Client: My target is a Sua5 family C-terminal domain-containing protein from Clostridium sp.

Target sequence: QDKQLRPNAPGMKYIHYAPNASLKIIKGDLNKTIEKINEMVQNYIDAEKKVGIIATDETINNYKKGEVVSIGSRKDLNTIAHNLFYVLRTFDEKNVDLILSEAFEEKDMGVAIMNRLKKSAGYDIINLD

Starting minibinder: ERMERYTVKLRPDITANLLVTDHFVFVKFVDADGKSLSTLLLYPNDEESVDIRGHRFTVRVIR

How does the binder sit?

Consultant: Every structure and binding outcome here is a computer prediction, with nothing measured. The binder lays strands and loops against the target's helices. Its Phe24, Phe26 and Leu41 cover a patch including target Ala81, Met109 and Ala112. Around these, binder Lys28, Asp46 and Glu48 form salt bridges with target Asp108, Arg116 and Lys119, respectively.

Client: Binder Tyr43, in a loop, hydrogen-bonds to the backbone of target Ala81 and rests against target Arg116. Is Y43D predicted to make the binder stickier?

Consultant: No, far less sticky, with no reliable pose. In this setting, a short aspartate probably cannot replace the ring's packing and reach.

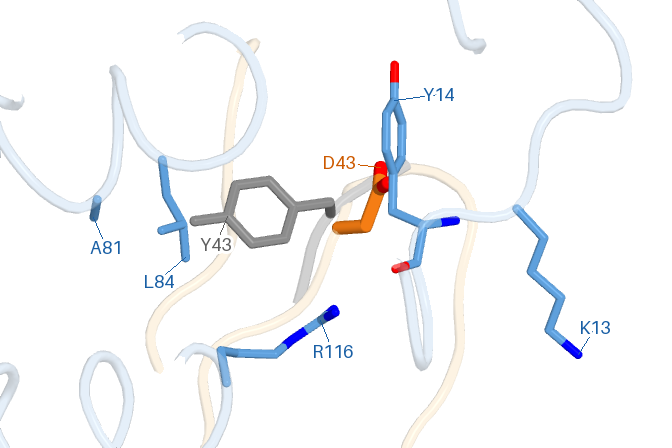
Y43D laid onto the earlier pose near target Ala81 and Arg116, with old side chains gray, new ones orange and target residues blue. Here and below, any dashes link polar atoms that lie close in one sampled model; a bond that most other predictions lack is treated as absent in the text.

Client: On the binder's strands, Leu19 grazes target Asn78 and Met109, while Phe26 packs against target Asp108, Met109 and Ala112. Is L19R+F26R predicted to be the better binder?

Consultant: No, predicted worse, and its placement is uncertain. Long, charged side chains may suit this partly nonpolar patch poorly, though either mutation could be responsible.

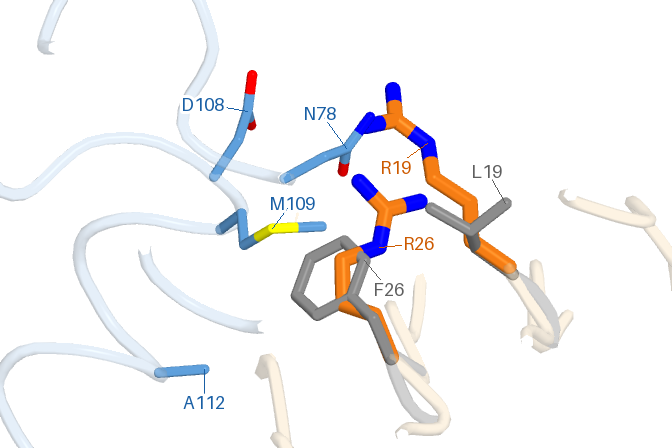
L19R+F26R laid onto the earlier pose near target Asn78, Asp108, Met109 and Ala112.

Client: Take that same Phe26 alone. Is predicted binding better after F26Y, or not?

Consultant: Not better; about unchanged. Tyrosine still covers target Met109 and Ala112 and adds a hydrogen bond to the Met109 backbone. Keeping the ring seems to matter more than adding a hydroxyl. The starting design remains the incumbent, our best so far.

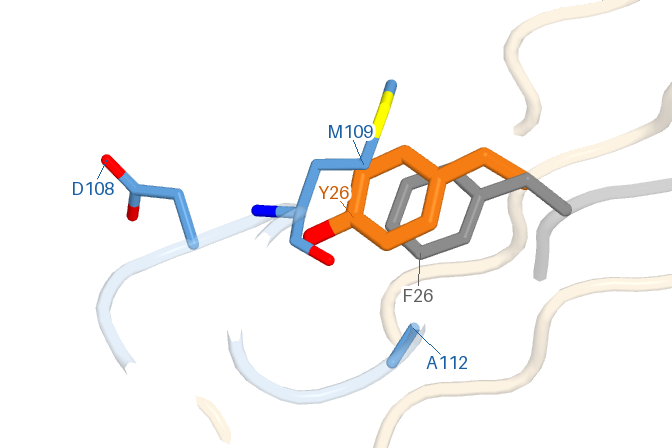
F26Y beside target Asp108, Met109 and Ala112.

Client: Could F26E, replacing that ring with an acid, boost the computed affinity?

Consultant: No, it likely reduces it. Glutamate still touches target Met109 and Ala112, but the binder shifts, bringing its Thr39 against target Val111 and Ala112 and breaking its Lys28 bridge to target Asp108. A negative charge is probably unwelcome on nonpolar surface next to an aspartate.

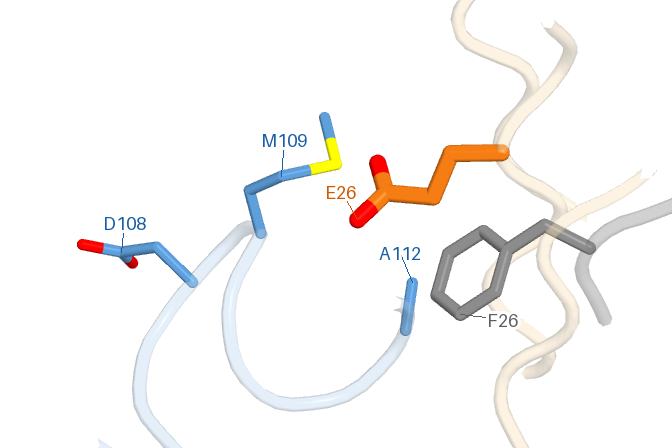
F26E beside target Asp108, Met109 and Ala112.

Client: Binder Thr39 brushes target Asp108, Val111 and Ala112, and Glu48, on the next strand, pairs with target Lys119. Should we expect the target to be bound less tightly after T39S+E48D?

Consultant: No, more tightly in the prediction, so this becomes the incumbent. Ser39 makes only glancing contact, Asp48 keeps the bridge, and a shift takes binder Phe26 off target Asp108. Shorter side chains may let the binder settle better, but the contacts offer no clear explanation.

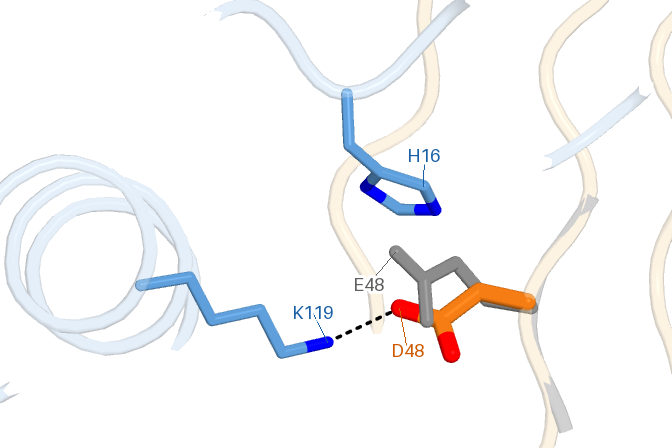
E48D near target His16 and Lys119, with the old binder laid onto the new pose.

Client: Binder Leu42 only skims target Arg116, while Tyr43 still holds target Ala81 and Arg116. Does L42F+Y43D make the incumbent stickier in the model?

Consultant: Yes, far stickier, and both mutations carry forward. Asp43 packs against target Phe85 and forms a salt bridge with target Arg89, while Phe42 makes only light contact. In the shifted pose, binder Leu41 reaches target Phe85 and binder Asp48 adds a bridge to target Arg116. Contacts with target Asn78 and the bridge to target Asp108 disappear.

Y43D alone did badly in the starting design, so its value apparently depends on its company: Phe42, Ser39, Asp48 or some combination.

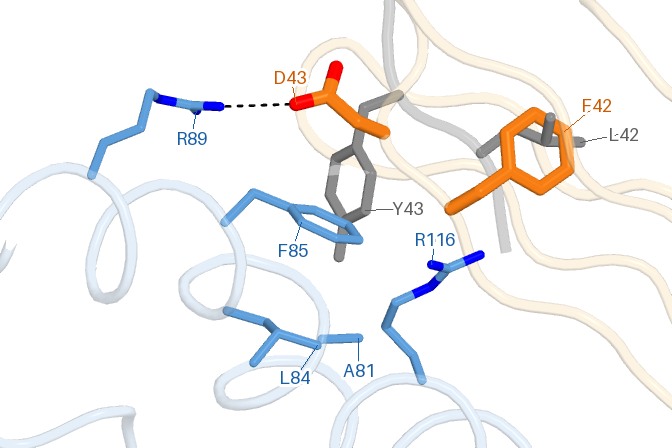
L42F+Y43D among target Ala81, Leu84, Phe85, Arg89 and Arg116.

Client: Binder Ser39 lies loosely by target Val111, Ala112 and Asn115, and Asp48 bridges target Arg116 and Lys119. Is S39Q+D48S predicted to bind better?

Consultant: No, predicted far worse. Gln39 gains hydrogen bonds to the backbone of target Asp108 and Ala112, but Ser48 makes neither salt bridge, and binder Leu41 loses its backbone hydrogen bond to target Arg116. Those losses plausibly outweigh the gains.

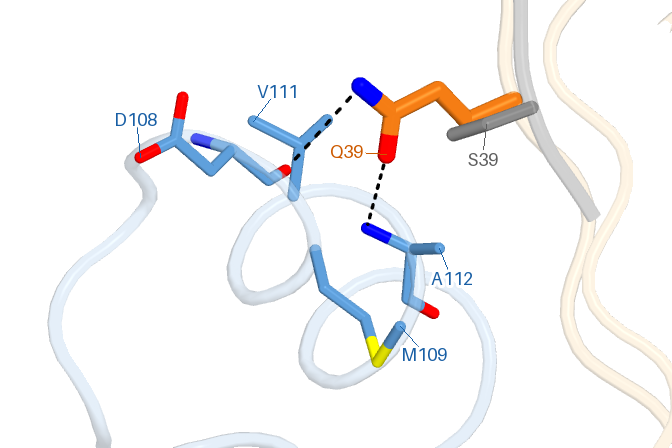
S39Q beside target Asp108, Met109, Val111 and Ala112.

Client: Binder Met3 now has no lasting target contact, and Asp43 meets target Phe85 and Arg89. Is modelled binding better after M3K+D43R, or not?

Consultant: It's worse. Lys3 finds no steady partner. Arg43 still touches target Phe85, but the salt bridge is gone and binder Leu41 leaves that ring. Putting a positive charge near target Arg89 is the likelier cause.

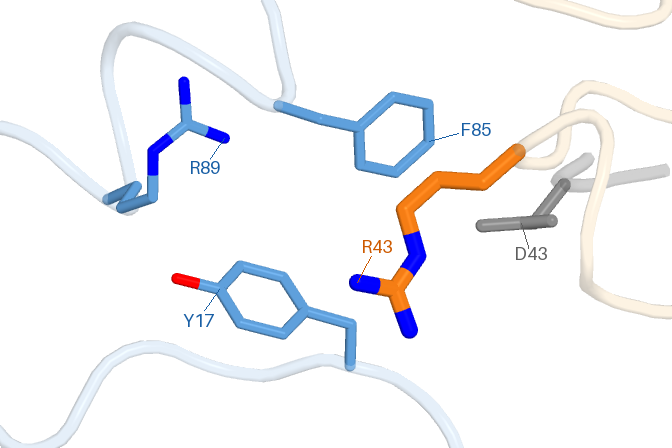
D43R near target Tyr17, Phe85 and Arg89.

Client: Could D43L, at that same spot by target Phe85 and Arg89, boost predicted affinity?

Consultant: No, it likely weakens binding. Leucine packs against target Leu84, Phe85 and Arg116, but cannot pair with Arg89. The binder moves, and its Leu41 and Asp48 lose their polar links to target Arg116. Extra nonpolar contact apparently cannot make up for the acid in this design.

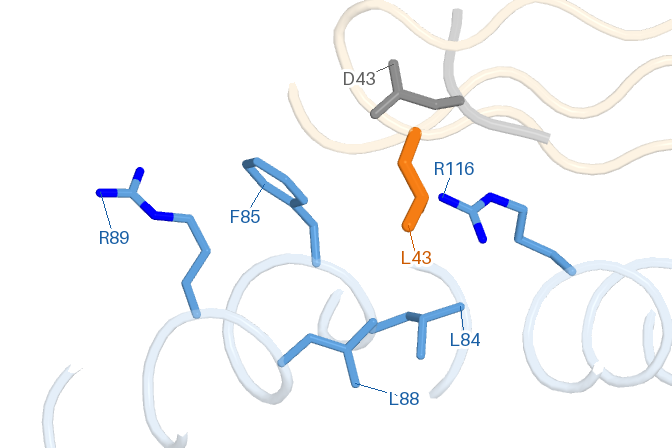
D43L among target Leu84, Phe85, Leu88, Arg89 and Arg116.

Client: Binder Phe42 lightly touches target Phe85 and Arg116, and Arg56 grazes target Gln1 and Lys3. Is a looser grip expected after F42P+R56E?

Consultant: Yes, a much looser one, and no dependable pose emerges. Proline lacks a backbone NH and may distort the strand carrying binder Leu41, though R56E could contribute too.

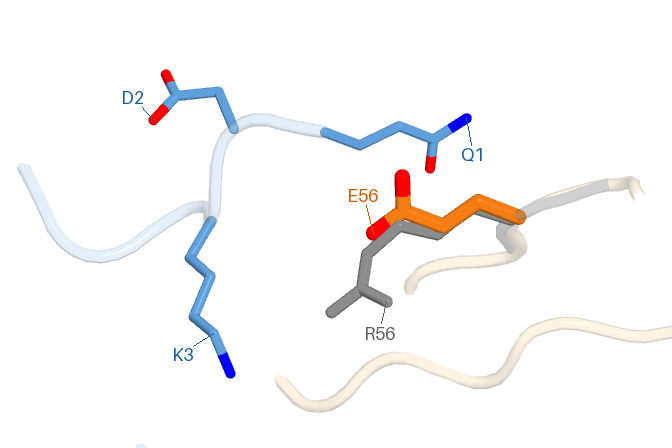
R56E laid onto the earlier pose near target Gln1, Asp2 and Lys3.

Client: Binder Asp43 pairs with target Arg89, and Asp48 with target Arg116 and Lys119. Is D43E+D48E predicted to be stickier?

Consultant: No, far less sticky. The bridges to target Arg89 and Lys119 survive, but Glu48 trades target Arg116 for a hydrogen bond to target His16. Binder Leu41 loses both target Phe85 and its backbone bond to Arg116. The charges are unchanged, so the extra length probably displaces the binder.

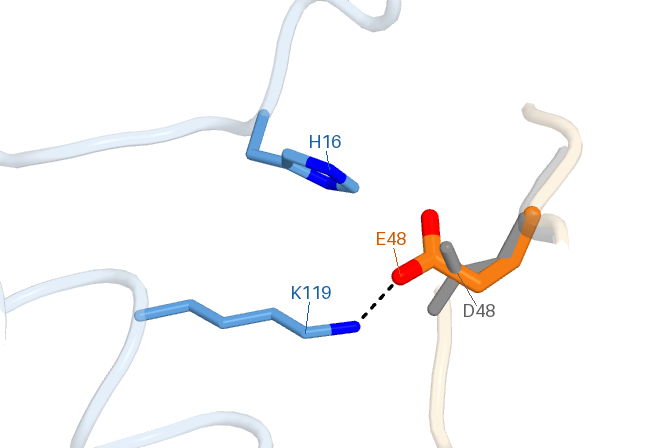
D48E near target His16 and Lys119, with the old binder laid onto the new pose.

Client: Binder Leu40 makes slight contact with target Ala112 and Lys119, as Arg56 does with target Gln1 and Lys3. Is L40Y+R56H the better binder by prediction?

Consultant: No, predicted worse. Tyr40 packs against target Asn115, Arg116 and Lys119 and hydrogen-bonds to Arg116, while His56 has no steady partner. Again binder Leu41 loses its backbone bond to target Arg116. The bulky ring may gain its contacts at the expense of the strand's position.

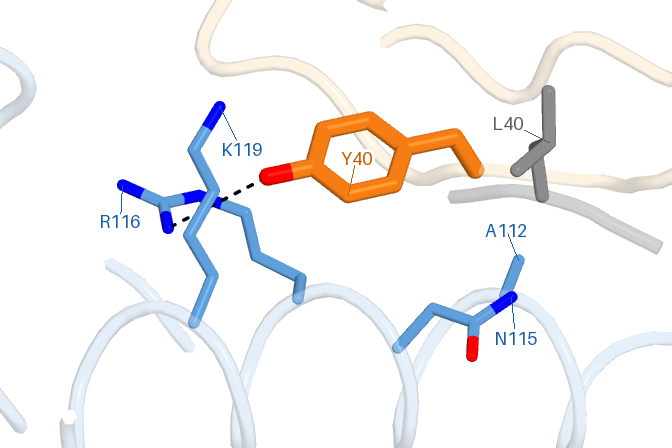
L40Y beside target Ala112, Asn115, Arg116 and Lys119.

Client: Binder Leu19 just reaches target Met109. Is computed binding better after L19Y, or not?

Consultant: Not better; about the same, so the incumbent stays. Tyr19 makes no stable contact, and a hydrogen bond from binder His23 to target His82 drops out with little apparent cost. Position 19 looks peripheral.

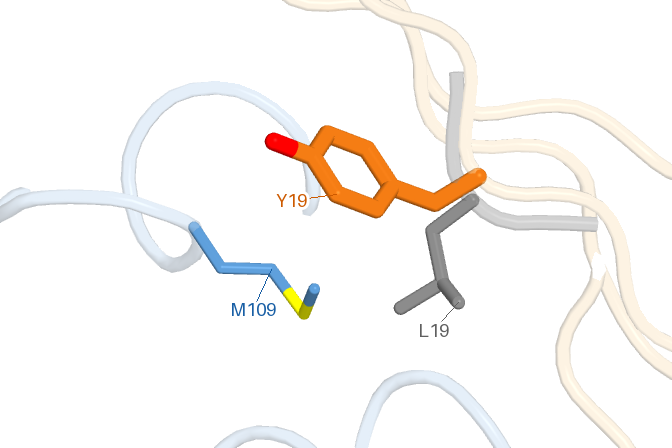
L19Y near target Met109.

Client: In the incumbent, that loop residue His23 both packs against and hydrogen-bonds to target His82. Could H23D boost predicted affinity?

Consultant: Yes, it likely does, giving a new incumbent. Asp23 keeps both interactions, and binder Thr21 now also rests against target His82. A compact carboxylate may accept a hydrogen bond from the histidine more readily while letting the loop draw closer.

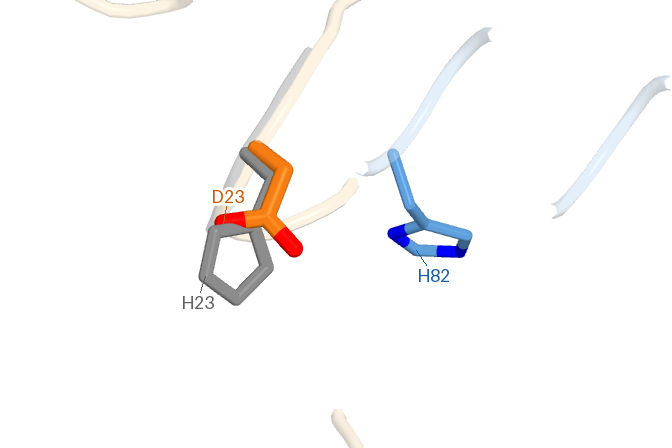
H23D beside target His82.

Client: Binder Leu40 skims target Ala112 and Lys119, and Glu47, in a loop, lies against target Tyr14. Will the modelled target be held less tightly after L40V+E47R?

Consultant: Yes, far less tightly. Val40 makes little contact, Arg47 leaves target Tyr14, and binder Leu41 shifts its packing from target Arg116 toward Ala81 and Ile113. Reversing a charge near this basic region may be costly, but the two mutations cannot be separated.

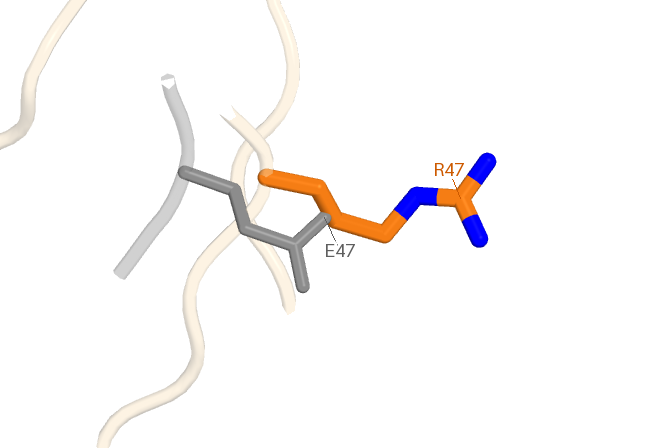
E47R, with the old binder laid onto the new pose and no target residue close enough to draw.

Client: Binder Asp48 bridges target Arg116 and Lys119, while Arg60 brushes target Met12. Does D48R+R60Q make the predicted complex stickier?

Consultant: No, far less sticky, with no trustworthy pose. Arg48 would face two positive side chains, so repulsion is the natural suspect, although R60Q is not tested alone.

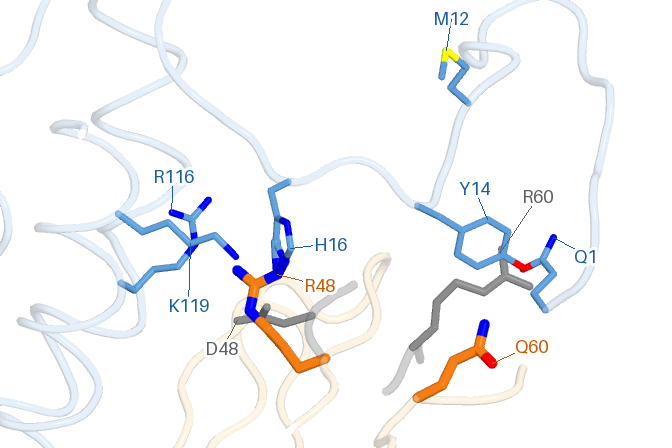
D48R+R60Q near target Met12, Tyr14, His16, Arg116 and Lys119.

Client: Binder Phe26 covers target Met109 and Ala112, and Asp48 has its two bridges. Is F26Y+D48E predicted to be the better binder?

Consultant: No, predicted worse. The pose shifts, yet both positions keep their partners, so the contacts don't explain it. F26Y was neutral earlier, which casts suspicion on D48E.

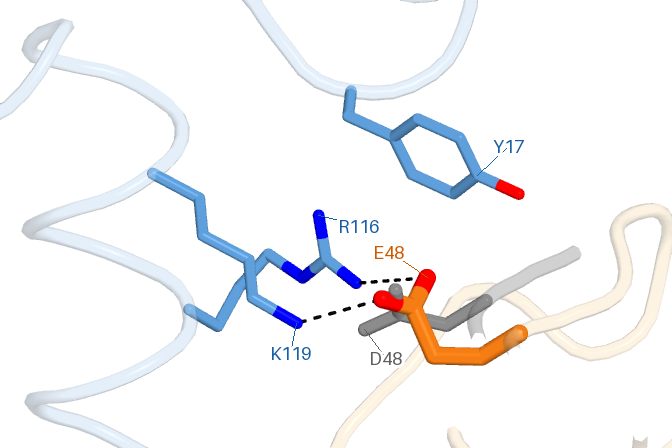
D48E near target Tyr17, Arg116 and Lys119.

Client: And with only that bridging aspartate changed, is predicted binding better after D48E, or not?

Consultant: It's worse. Glu48 still bridges target Arg116 and Lys119, but this candidate isolates a preference for aspartate. The shorter side chain may give better geometry or lose less freedom on binding.

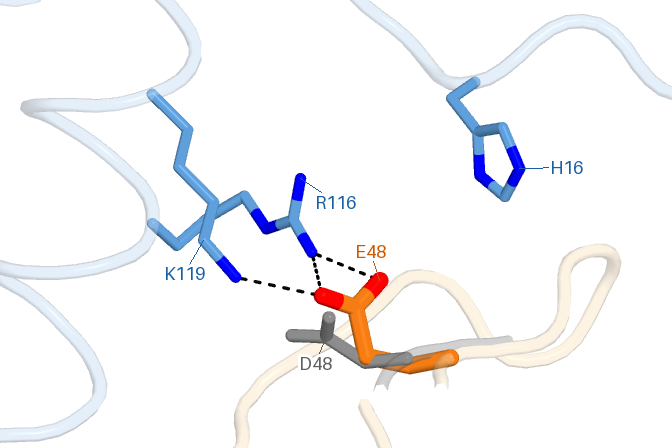
D48E near target His16, Arg116 and Lys119.

Client: Which design comes out best overall?

Consultant: The one carrying H23D+T39S+L42F+Y43D+E48D. It is predicted to bind far better than the start, with a confidently modelled interface.

Final sequence: ERMERYTVKLRPDITANLLVTDDFVFVKFVDADGKSLSSLLFDPNDEDSVDIRGHRFTVRVIR

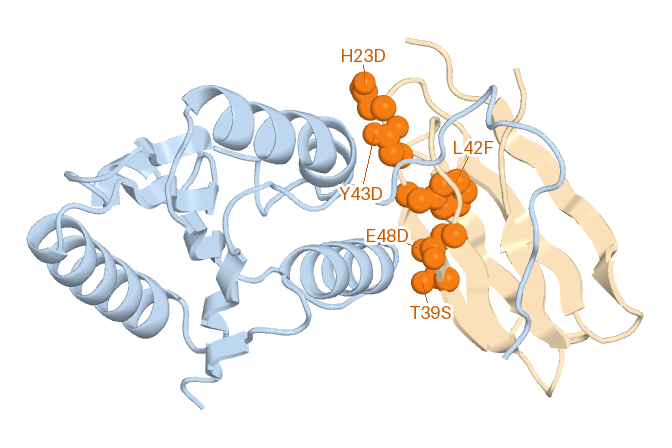
The final complex, with the target pale blue, the binder pale orange and side chains differing from the start as orange spheres.

Client: So what does this target want from a binder?

Consultant: The predictions favor a nonpolar center bordered by short acids. Binder Phe24 and an aromatic ring at position 26 cover target Ala81, His82, Met109 and Ala112. Binder Leu41 packs against target Phe85, Ala112 and Arg116, and its backbone bond to Arg116 is missing in several weaker candidates.

At the border, they favor binder Asp23 against target His82, Asp48 between target Arg116 and Lys119, and Asp43 against target Arg89, the last seen to work only alongside Ser39, Phe42 and Asp48. Binder Asp46 and Glu47 hold the target loop from Tyr14 to His16.

They disfavor charge at binder position 26, leucine at 43 and glutamate at 48. With less certainty, because these came in pairs, they also argue against arginine at 43, 47 or 48, proline at 42, and larger side chains at 39 or 40, whose added contacts come with a displaced Leu41.